Engineer: This site on a protein-tyrosine-phosphatase from Sedimenticola is mostly loops, with aromatic rings lying among polar and charged groups. A binder has to cover the greasy surfaces while accommodating their polar neighbours.

The target sequence is: MKKKKISLLMVCSANICRSPMAEGLMKRELMMRGLDHLVEVDSAGTHVFKPGHRPDKRAQQVADKGGINIRKLKARMISEEDFQRFDHILAMDEENLHSLQAICPEEYGDKLSLIMSYAPGSDAAEIPDPYFGNLLGFERVQGLLELGCRGLVEHLITRYGFS

The starting minibinder, 86 residues long, is: DVIEEAKKAVEEFKEKYGLKEEGKELQFKMIELKEKDPEYRKRILKIAKKVKEEYEGELSEEAKKELKRIFGFILQYAMIYAEEQQ

How do they meet?

Analyst: Mainly through binder helices 2 and 5, which face the target's H47, F49, Y131 and F132. Binder K24 and E84 form salt bridges with target E95 and K50, respectively. All the structures and binding outcomes here are computed, and none is measured. Each candidate is made from, and compared with, the best design so far, called the template.

Engineer: What does F73V+Q76M do in the binder?

Analyst: Predicted affinity is about the same, so the template stays. In helix 5, position 73 trades contact with target H47 for F49, while M76 keeps target F49 and Y131 and adds F132. The replacements could each be neutral or could cancel out.

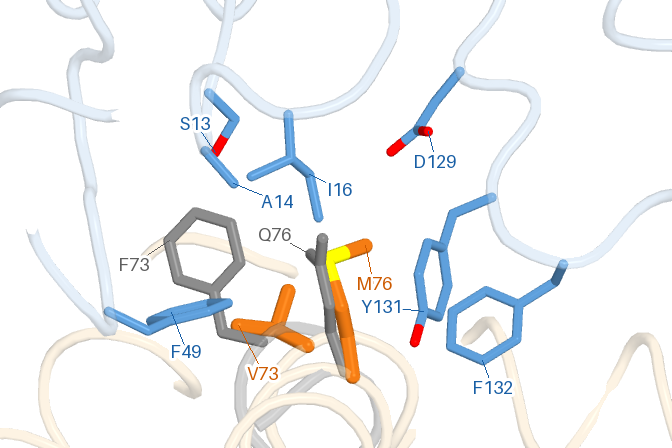
F73V+Q76M is shown near target F49, Y131 and F132, with old side chains gray, new ones orange and target residues blue. Each close-up shows one of several predicted models, with close polar atoms joined by dashes; the text follows the consensus of the predictions, so the two can differ.

Engineer: And F28D+F71L?

Analyst: Computed binding goes down sharply, and the candidate cannot be placed reliably. F28 in helix 2 normally rests against target H47, V48, F49 and M77, whereas the binder's loop residue F71 has no lasting contact. A carboxylate in that largely nonpolar patch is the likelier cause, though it is not isolated.

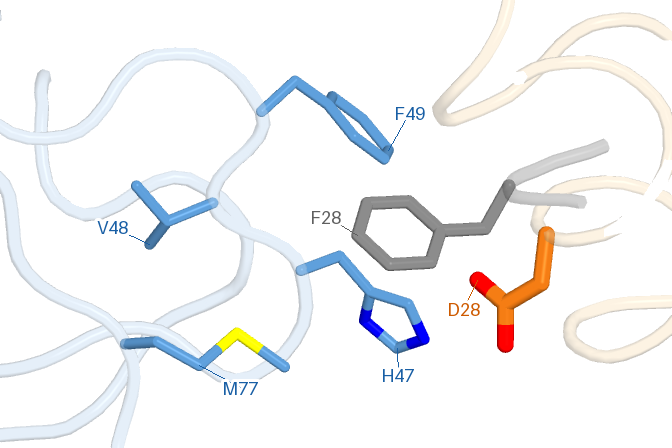
F28D is shown with target H47, V48, F49 and M77.

Engineer: What about L75K?

Analyst: Predicted affinity is far lower. L75 in helix 5 lies against target F132, and with lysine no dependable binding arrangement emerges. A charged tip probably suits that spot poorly.

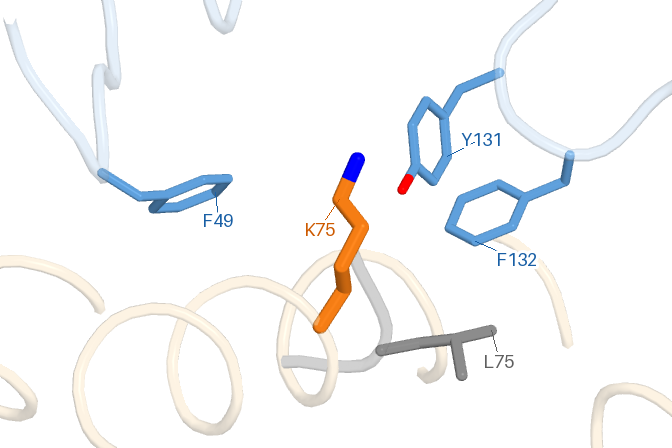
L75K is overlaid on the template's pose beside target F49, Y131 and F132.

Engineer: How does E25M fare?

Analyst: Computed binding goes down. E25 in helix 2 touches target H47 and hydrogen-bonds to it. Methionine is a poor partner for such a bond, which may explain the drop, although the candidate's placement is uncertain.

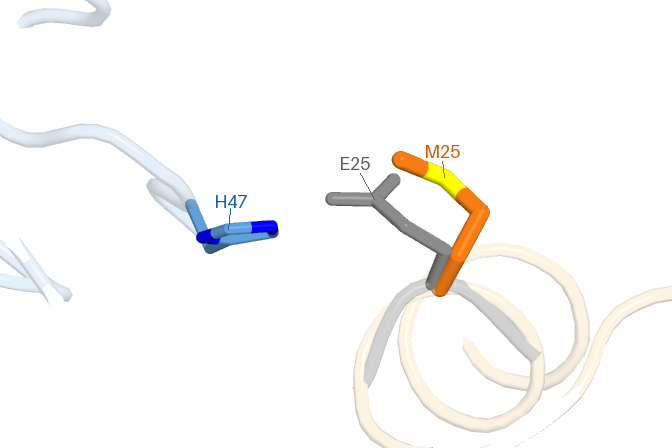
E25M is shown beside target H47.

Engineer: What follows from F28Q+Y77I?

Analyst: Predicted affinity is much lower, with no trustworthy model of the complex. Both original rings, on helices 2 and 5, contact target F49. Losing them plausibly strips away its cover, but their shares cannot be separated.

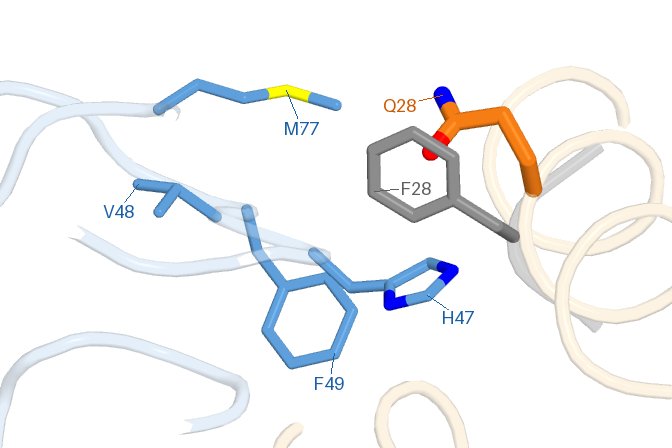
F28Q is overlaid on the template's pose among target H47, V48, F49 and M77.

Engineer: And E25D+Q76M?

Analyst: Computed binding goes up, and this becomes the template. The shorter D25 keeps the hydrogen bond to target H47 without packing against it, and M76 retains target F49 and Y131. Binder K24 now touches target H47 and hydrogen-bonds to S13. Aspartate may make room for that lysine, and methionine may suit the rings, but neither earns the credit alone.

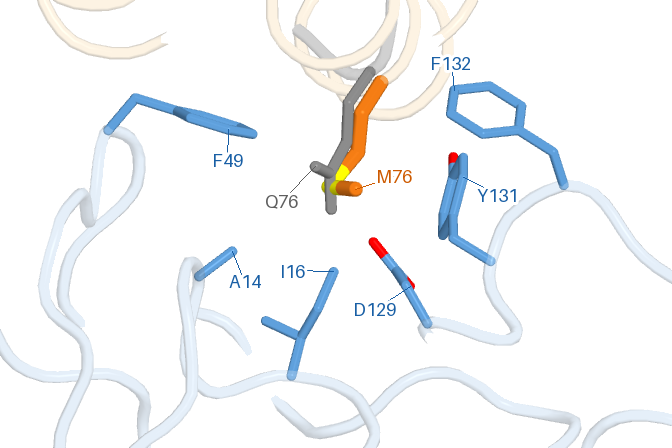
Q76M is shown near target F49, Y131 and F132.

Engineer: What happens with K34I+Y55F?

Analyst: Predicted affinity is higher, and both replacements carry forward. Position 55 in helix 3 stays against target F132 after losing its hydroxyl, while position 34 in helix 2 has no persistent target contact either way. Binder I80 loses target H53. These contacts don't explain the gain.

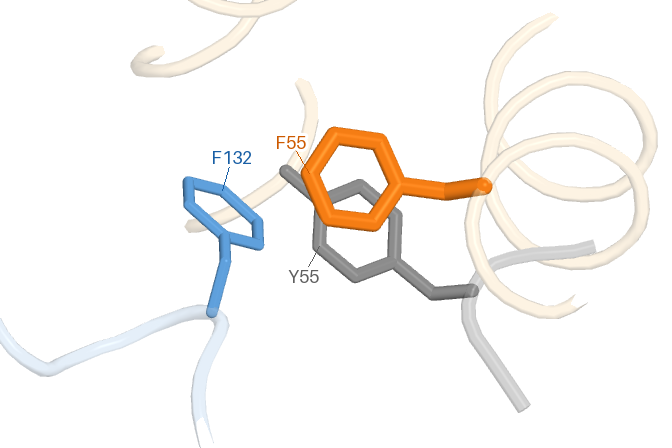
Y55F is shown beside target F132.

Engineer: How about K68F+L75F?

Analyst: Computed binding goes down. Both positions keep target F132, with F68 in helix 4 adding D129 and F75 adding Y131. Binder M76 and I80 gain target I16 and H53, but binder K24 stops packing against S13 and M79 loses Y131. The new rings may displace useful neighbours, so new contacts need not mean a better fit.

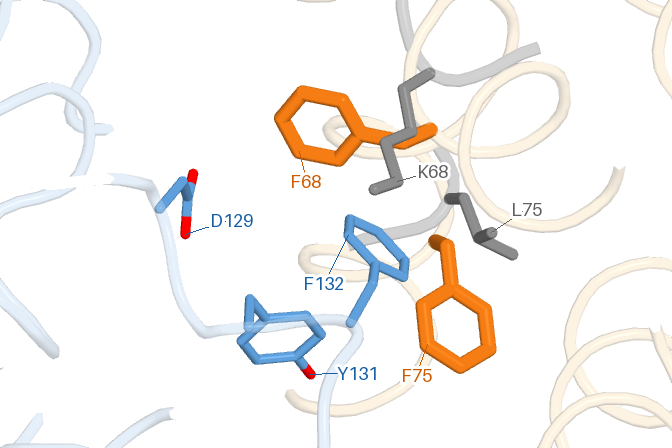
K68F+L75F is shown with target D129, Y131 and F132.

Engineer: What does G72M give?

Analyst: Lower predicted affinity. G72 in helix 5 only grazes target F132. Methionine settles against it, but binder K68 loses that ring and K24 loses its packing with target S13. The added bulk may crowd an already occupied surface.

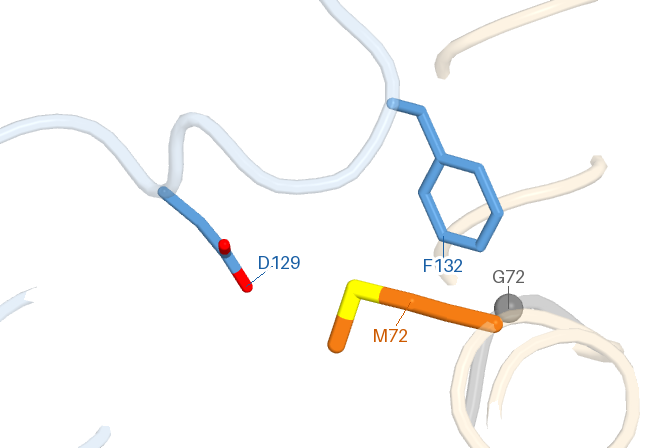
G72M is shown near target D129 and F132.

Engineer: And K24E+L75A?

Analyst: Computed binding goes down. Reversing the charge at position 24 in helix 2 removes the salt bridge to target E95 and the hydrogen bond to S13. E24 bonds to target H47 instead, and binder D25 loses that bond. A75 still touches target F132, but binder F28 loses V48 and M77, and binder K52 nears the like-charged target R58. The interface appears to shift, and either replacement could contribute.

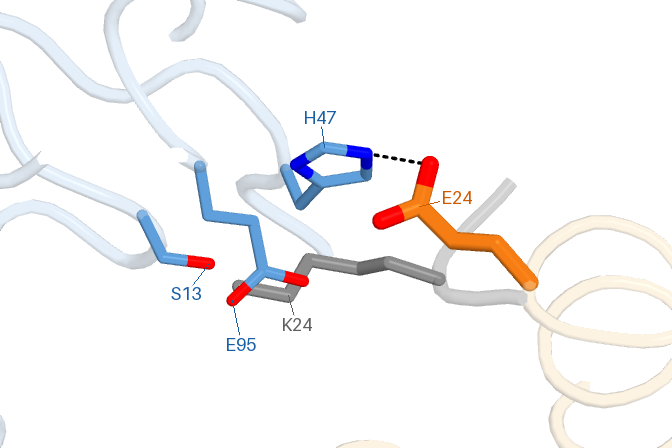
K24E is shown with target S13, H47 and E95.

Engineer: What comes of M76I+M79V?

Analyst: Predicted affinity is lower. I76 keeps target F49 and Y131 and adds F132, but V79 only brushes Y131, where methionine covers both Y131 and F132. Shorter reach may be responsible, and these beta-branched residues also tend to suit helices less well.

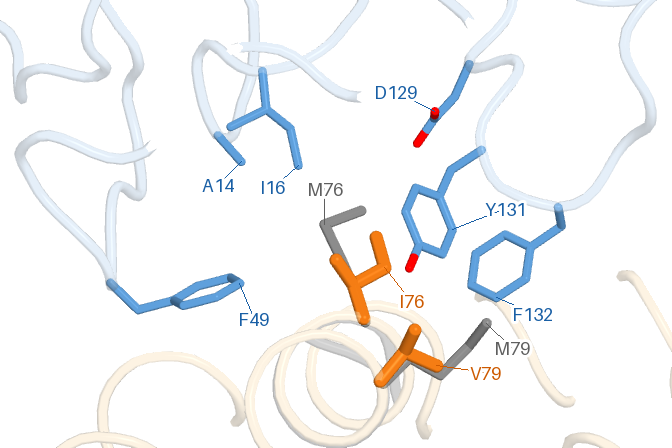
M76I+M79V is shown near target F49, Y131 and F132.

Engineer: How does E84K compare?

Analyst: Computed binding goes down. The salt bridge from helix 5 to target K50 gives way to two positive charges close together, so lost attraction and added repulsion are the likely reasons.

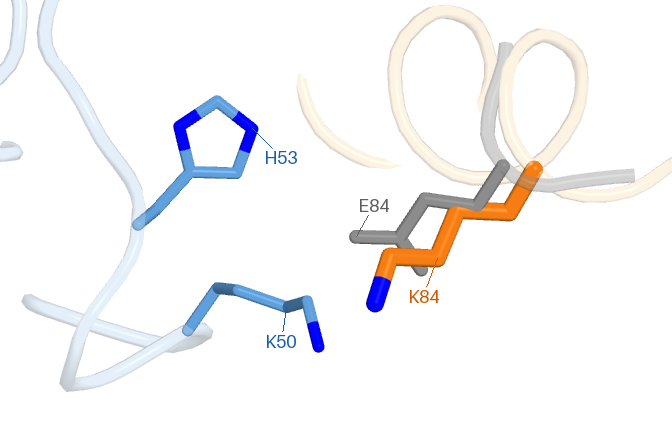
E84K is shown with target K50 and H53.

Engineer: What about F73L?

Analyst: Predicted affinity is higher, and L73 joins the template. By this stage F73 contacts both target H47 and F49, and leucine keeps both, although binder K24 loses its packing against target S13. Leucine may fit the space more comfortably, but the contacts alone don't show why.

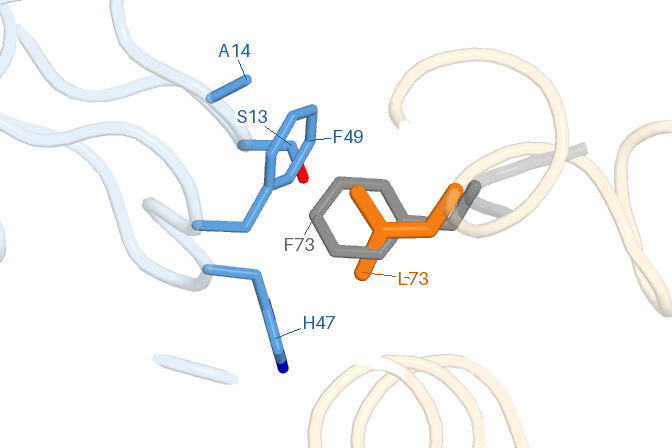
F73L is shown with target S13, A14, H47 and F49.

Engineer: And R43Y?

Analyst: Computed binding goes up, so Y43 is kept. Neither residue at this helix 3 position holds a contact with the target. Binder K24 regains its packing against target S13, while also approaching the positive R18. The effect is presumably indirect, perhaps through how the binder's helices settle.

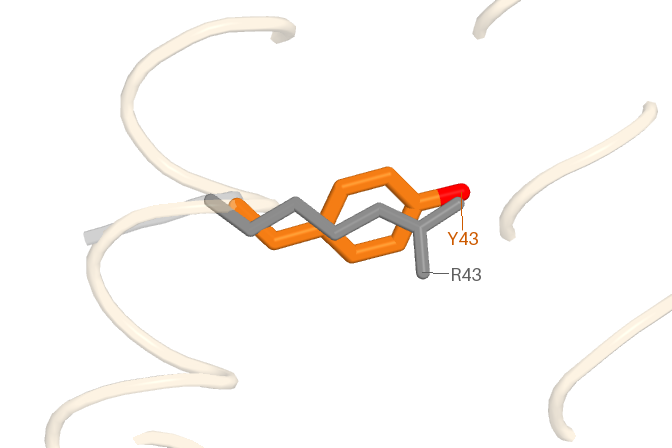
R43Y is shown with no target residue near enough to draw.

Engineer: What does D25Q do?

Analyst: Predicted affinity is lower. Glutamine still hydrogen-bonds to target H47, but binder K24 no longer packs against target S13 or sits near R18. The bond alone seems insufficient, and aspartate's short reach or negative charge may help position the neighbouring lysine.

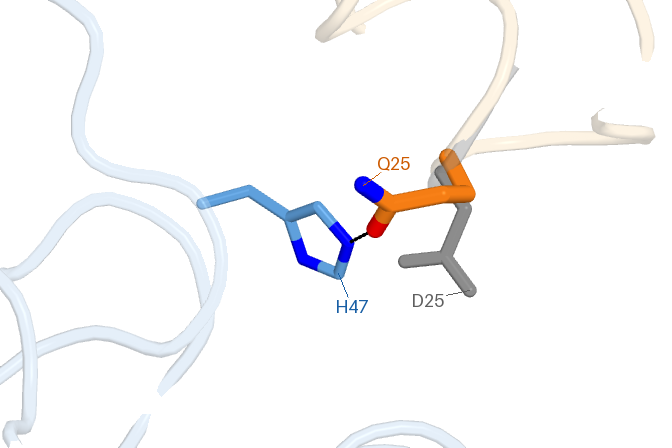
D25Q is shown beside target H47.

Engineer: How does L73V fare?

Analyst: Computed binding goes down steeply. Leucine contacts target H47 and F49, whereas valine merely skims F49, and binder K24 loses its hold on target S13 and H47. Valine seems too short for this template. Its tolerance in F73V+Q76M may reflect the different background, since the starting design has no bond between K24 and target S13 to lose.

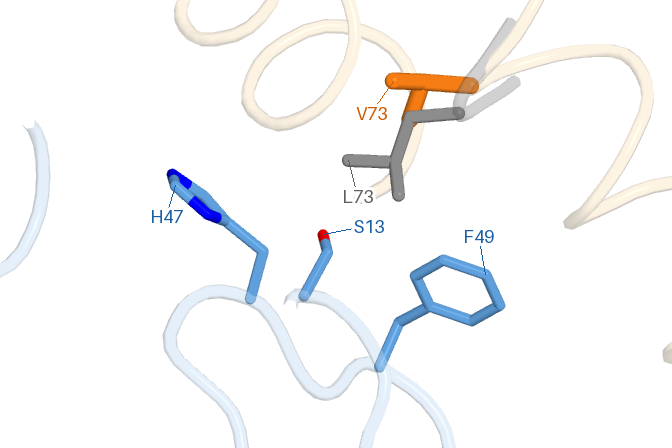
L73V is shown with target S13, H47 and F49.

Engineer: Which design comes out best overall?

Analyst: The one carrying E25D+K34I+R43Y+Y55F+F73L+Q76M. Its predicted affinity is far higher than the starting design's, and its interface is modelled with confidence.

Its sequence is: DVIEEAKKAVEEFKEKYGLKEEGKDLQFKMIELIEKDPEYRKYILKIAKKVKEEFEGELSEEAKKELKRIFGLILMYAMIYAEEQQ

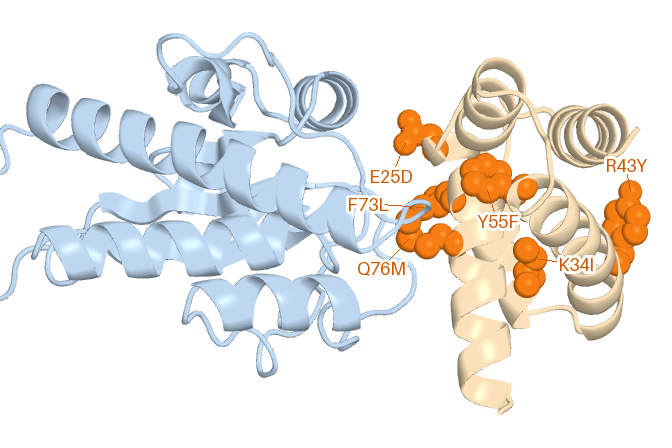
The whole final complex shows the target in pale blue and the binder in pale orange, with side chains that differ from the start as orange spheres.

Engineer: So what does this target want from a binder?

Analyst: The predictions favor nonpolar cover for two aromatic patches. Around target F49, that means an aromatic F28 and a leucine at 73, both also reaching target H47, supported by binder I31, Y77 and I80. At target Y131 and F132, it means binder F55, L75 and the flexible M76 and M79, with K68 alongside and a small G72. Several of these preferences rest on paired replacements, and I31 and I80 on contacts alone.

The favored polar partners are binder K24 for target E95 and S13, a short acidic D25 for target H47, and E84 for target K50. Binder Y43 helps from outside the interface, for reasons that remain unclear.

The predictions argue against reversing either salt bridge, putting a charge at binder position 28 or 75, shrinking 73 or 79 to valine in this setting, or adding bulk around target F132 at the expense of existing contacts.